Edits to a minibinder for an HTH arsR-type protein

The target is an HTH arsR-type domain-containing protein from Dictyobacter kobayashii.

Target sequence: MDASQIATLFSMLSDPTRLQVLHALLYAPTGELCVCDLAAGLGRDDTTISHQLRVLRQHKVVAMRKVGRVVYYRLVDEHIRQLLCMGQDHIQEEHVSGGTLDREVLQ

Starting binder, 66 residues: SVRSVEDVIAYMRRQGANYYLILQHVKKERPKSLEELRRLLKELEKKFRSEYYLERIKELIRMIDQ

Every structure and binding outcome here is a computer prediction, not a measurement.

1. What is the predicted binding verdict on adding R13F, F48Y and R49K to the starting binder, the first working design? Strongly unfavorable. Originally, the binder's Arg13 touches target Gln107, while its loop residues Phe48 and Arg49 cover target Cys34, Cys36, Asp37, Ala40, Gly41 and Val70. The edited binder has no reliable placement, so the loss cannot be traced to one edit.

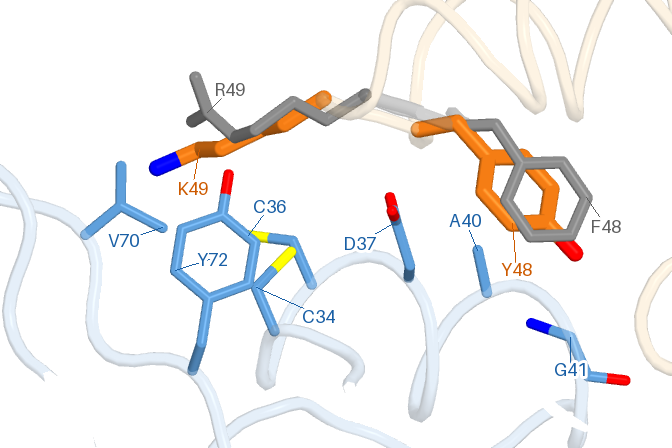
R49K and F48Y near target Cys34, Cys36, Asp37 and Ala40, with old side chains gray, new ones orange and target residues blue. Dashes in these pictures mark polar contacts in a single prediction; the text follows the consensus of the predictions, so the two can differ.

2. Are A17G, L21T and K47A a predicted upgrade over the working design? No, a steep downgrade, again with no dependable bound structure. Previously, binder Ala17 meets target Tyr27, Lys47 meets target Ala40, and Leu21 nestles among target Ala24, Leu33, Gly41 and Leu42. Small, polar threonine may suit that nonpolar patch poorly, and glycine may loosen the binder's second helix.

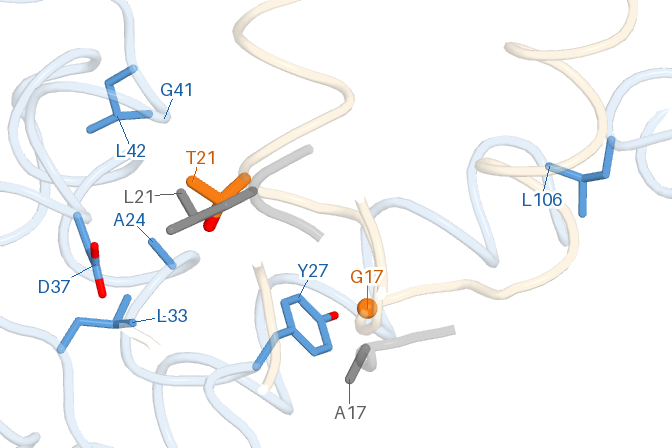
L21T and A17G near target Ala24, Tyr27, Leu33 and Leu42.

3. Does a design with R13Y, Q15F and Y53R outperform the working design? No, it is predicted to bind more weakly. Binder position 13 loses target Gln107, and position 15 stays out of contact. In the binder's fourth helix, Arg53 forms a salt bridge with target Asp37 but gives up tyrosine's packing against target Pro29 and Leu33. The charge pair may not repay the lost nonpolar contact.

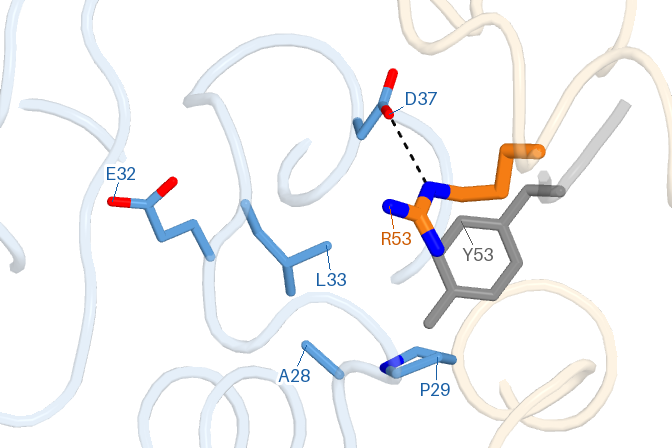
Y53R near target Pro29, Leu33 and Asp37.

4. Should A17M and F48M be expected to boost binding? Yes, a boost is predicted, and both edits enter the working design. Binder Met17 meets target Tyr27 as alanine does, perhaps covering more of the ring with its longer, flexible side chain. Binder Met48 keeps target Asp37 but loses Ala40 and Gly41. The contacts do not clearly explain the gain, and neither edit is tested alone.

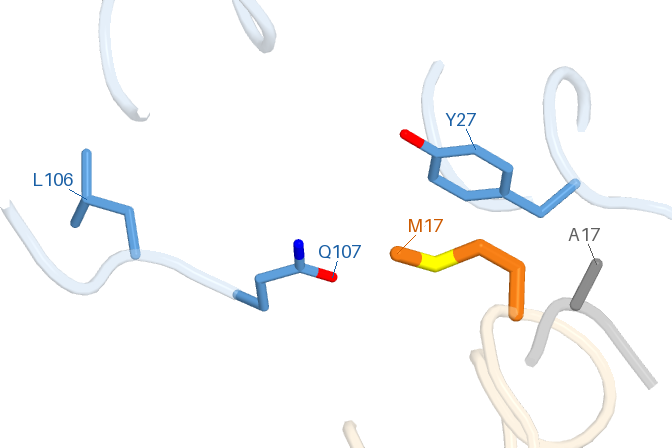
A17M near target Tyr27, Leu106 and Gln107.

5. What is the predicted effect of L44R and K47R on binding? Sharply negative. In the binder's third helix, both original residues rest against target Ala40. Arg44 stays there and adds a hydrogen bond to its backbone, but Arg47 only grazes target Cys36, Asp37 and Asp46. Binder His25 also loses its hydrogen bond to target Gly41. Two bulky, charged groups may fit poorly around a small alanine.

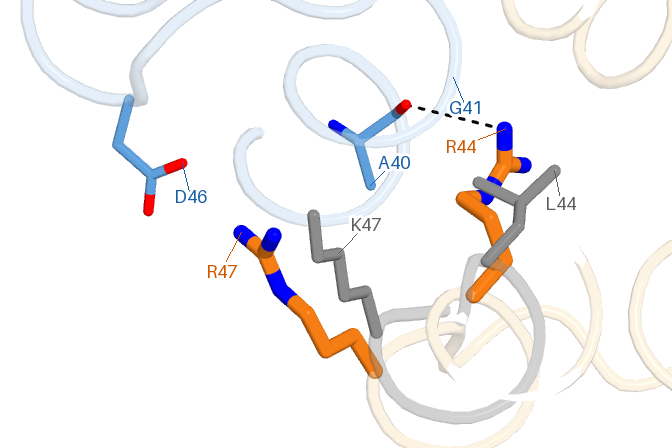
K47R and L44R near target Ala40, Gly41 and Asp46.

6. Consider K28R, L44N and R49H: do they raise, lower or preserve predicted binding? They lower it greatly. Binder Arg28 hydrogen-bonds to the target backbone at Gly41 and Leu42, and His49 keeps arginine's contacts. However, binder Asn44 hardly reaches target Ala40, and His25 again loses its bond to target Gly41. Both designs that put a polar residue at position 44 fare badly, hinting that leucine's nonpolar contact matters.

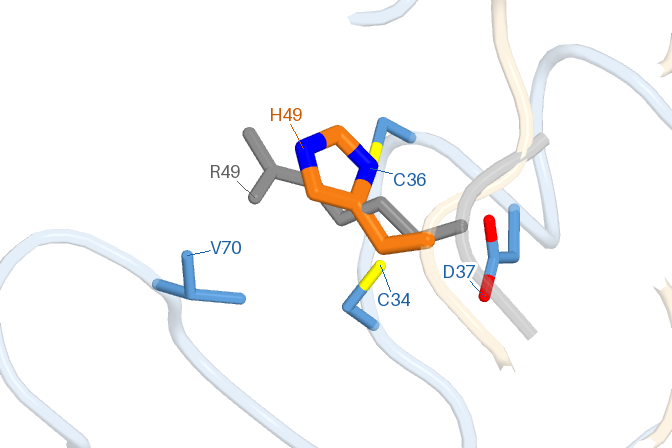
R49H near target Cys34, Cys36, Asp37 and Val70.

7. What is the binding verdict on L21I and R49L? Unfavorable, with weaker binding predicted. Binder Ile21 keeps target Gly41 but exchanges Leu42 for Leu38, while Leu49 exchanges target Cys36 for Val70. Isoleucine branches closer to the backbone than leucine and may fit differently. Leu49 retains the backbone hydrogen bond to target Asp37 but removes a positive charge beside that acid.

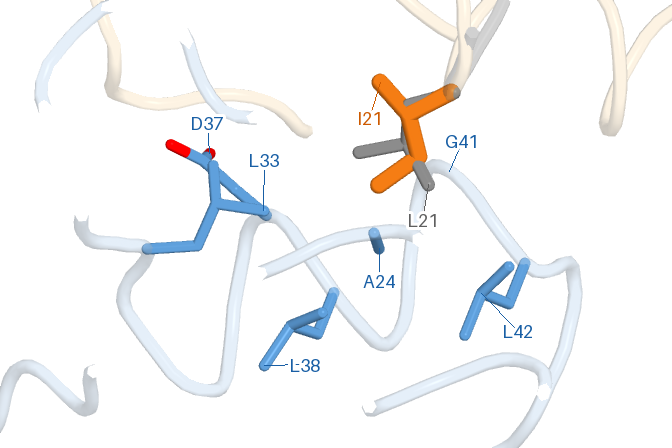
L21I near target Leu38, Gly41 and Leu42.

8. Are Q24N and R49Y an upgrade for predicted binding? No, a downgrade. Binder Asn24, like glutamine, only brushes target Gly41 and Leu42. Binder Tyr49 trades target Cys36 for Val70 and keeps its backbone bond to Asp37. Elsewhere, some contacts form, but binder Lys47 leaves target Ala40 and binder Tyr53 leaves target Pro29. The rigid ring may shift the loop and neighboring helices.

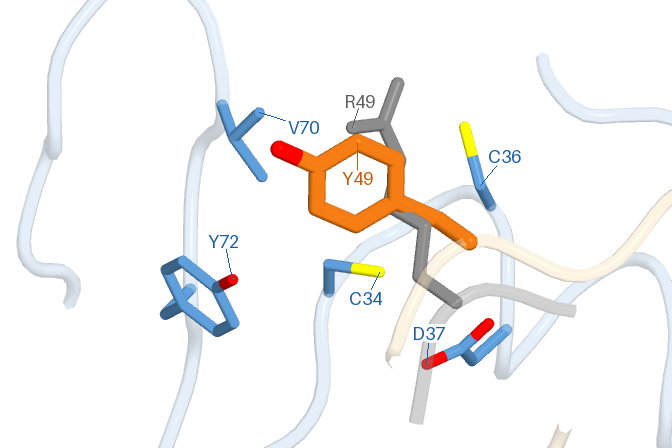
R49Y near target Cys34, Cys36, Asp37 and Val70.

9. Does the H25R design outperform the working design? Yes, it is predicted to bind better, and the edit is kept. In the binder's second helix, His25 hydrogen-bonds to the backbone of target Ala40 and Gly41. Arg25 retains bonds to both and extends its packing to target Gly43, while binder Leu21 regains target Leu33. A long hydrogen-bond donor plausibly suits the exposed carbonyls at the end of this target helix.

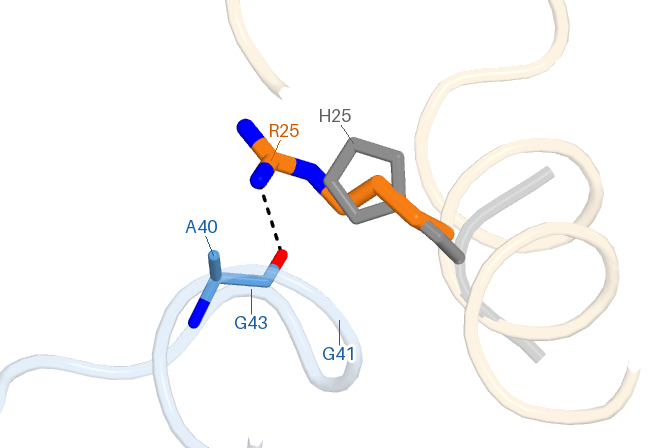
H25R near target Ala40, Gly41 and Gly43.

10. Should L21A, K28Q and S50A be expected to boost binding? No, expect a large decline. Binder Ala21 scarcely touches target Gly41 and loses leucine's other partners, probably leaving a gap. Binder Gln28 keeps a hydrogen bond to target Leu42 but loses Gly43. Binder Ala50 preserves serine's bond to target Asp37, which uses the binder's backbone.

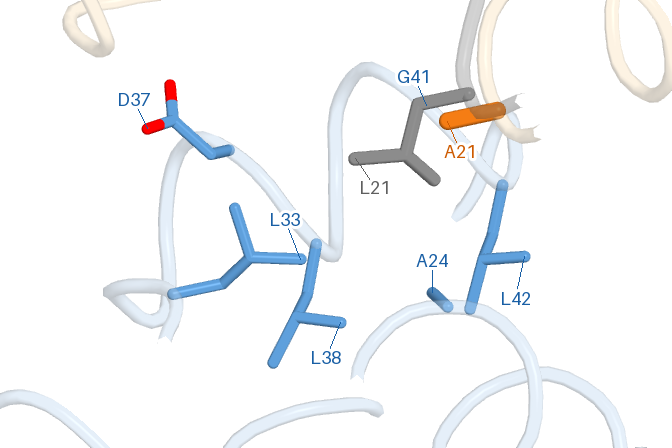
L21A near target Ala24, Leu33, Gly41 and Leu42.

11. What is the predicted effect of Q24L? Neutral, so the working design stands. Where binder Gln24 skims target Gly41 and Leu42, Leu24 settles against target Gln20. Meanwhile, binder Leu21 loses target Leu42, so the gain and loss may cancel.

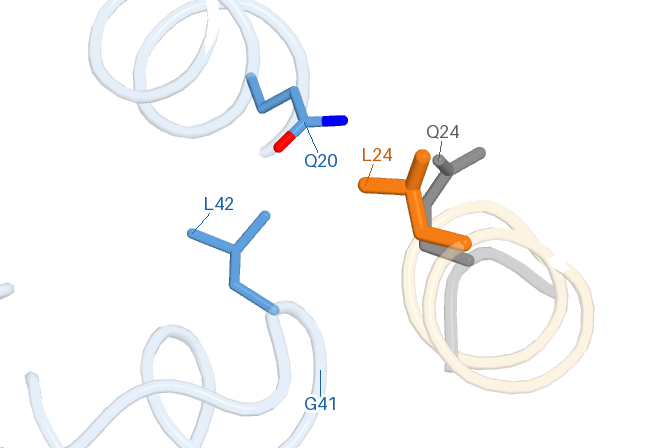
Q24L near target Gln20, Gly41 and Leu42.

12. Consider L21R and Q24E: do they raise, lower or preserve predicted binding? They lower it drastically, leaving no trustworthy placement on the target. Binder Gln24 has little contact to lose, whereas Leu21 sits against target Ala24, Leu33, Gly41 and Leu42. Forcing a charge into that nonpolar patch is the likelier cause, though the edits are not separated.

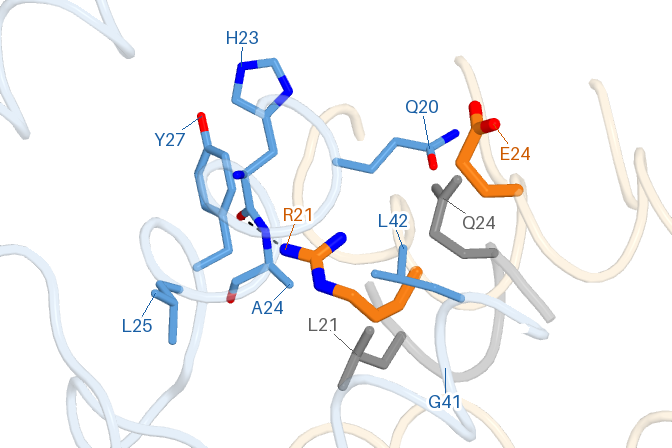
L21R and Q24E near target Gln20, Ala24, Gly41 and Leu42.

13. What is the predicted binding verdict on Q24G, K47Y and Y52D? Indifferent, and the edits are not kept. Binder Gly24 loses glutamine's faint contacts, Tyr47 has only a light touch on target Cys36 and Ala40, and Asp52 meets target Pro29 as tyrosine does. These binder positions appear tolerant, although opposing effects could be hidden.

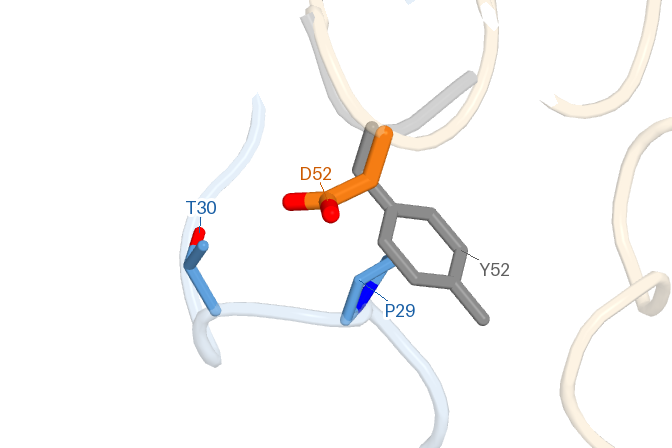
Y52D near target Pro29 and Thr30.

14. Are M17P and M48F an upgrade for predicted binding? No, a sideways move that leaves the working design unchanged. Binder Pro17 still meets target Tyr27, and the restored Phe48 adds target Ala40 to its Asp37 contact. However, binder Leu44 and Lys47 both lose that alanine, so the ring may be redistributing contact rather than adding to it.

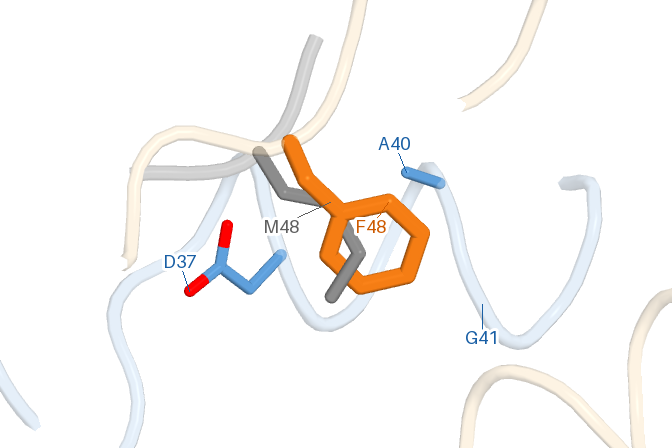
M48F near target Asp37, Ala40 and Gly41.

15. Does the K28E design outperform the working design? No, it is predicted to underperform. Binder Lys28 lies near the positive target Arg44, so reversing its charge might seem helpful. But lysine donates hydrogen bonds to the backbone of target Leu42 and Gly43, which glutamate's side chain cannot do, and Glu28 makes no lasting contact. Those bonds appear to outweigh the repulsion.

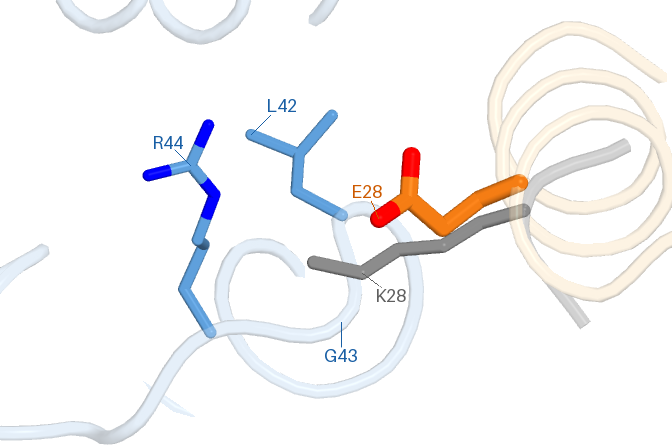
K28E near target Leu42, Gly43 and Arg44.

16. Should Q24L, M48F and Y52A be expected to boost binding? Yes, a boost is predicted, and all three are kept. Binder Leu24 now meets both Gln20 and Leu42 on the target, though binder Leu21 loses target Leu33 and Leu42. Binder Phe48 adds target Ala40, and Ala52 still touches target Pro29. Since Q24L alone is neutral, the gain seems to need one or both of the other edits.

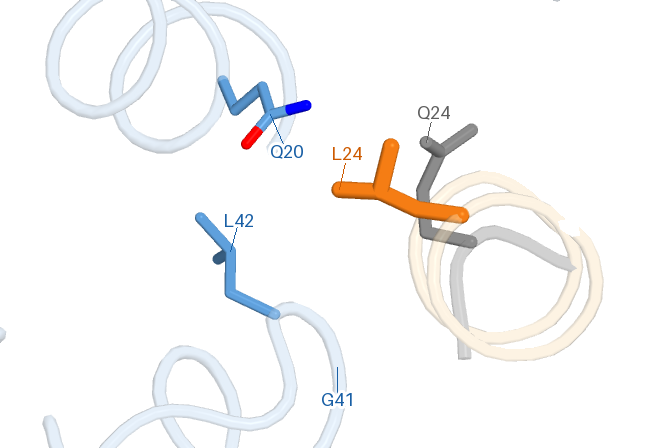
Q24L near target Gln20, Gly41 and Leu42.

This last design is the best overall, with a confidently modelled interface and far stronger predicted binding than the start. It carries A17M, Q24L, H25R and Y52A, with Phe48 restored.

Final binder: SVRSVEDVIAYMRRQGMNYYLILLRVKKERPKSLEELRRLLKELEKKFRSEAYLERIKELIRMIDQ

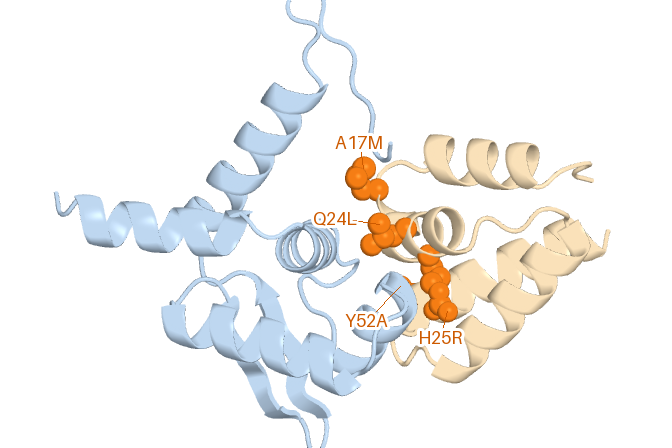
The final complex, with the target pale blue, the binder pale orange and side chains that differ from the start as orange spheres.

What does this target want from a binder? The predictions favor a second helix with a nonpolar face: Met17 and Tyr20 against target Tyr27, Leu21 against target Ala24 and Gly41, and Leu24 against target Gln20 and Leu42. They also favor long, positive hydrogen-bond donors at binder positions 25 and 28, facing the target backbone from Ala40 to Gly43. Single edits support this last preference most directly.

Further along the binder, the predictions favor Leu44 on target Ala40, phenylalanine or methionine at 48, Arg49 beside target Cys34, Cys36 and Asp37, and Tyr53 on target Pro29 and Leu33. The backbone at binder positions 49 and 50 should stay within bonding reach of target Asp37, while position 52 can be small. The predictions argue against an acid at binder position 28 and, on evidence from combined edits only, against a small or charged residue at 21, a polar one at 44, or replacing Arg49.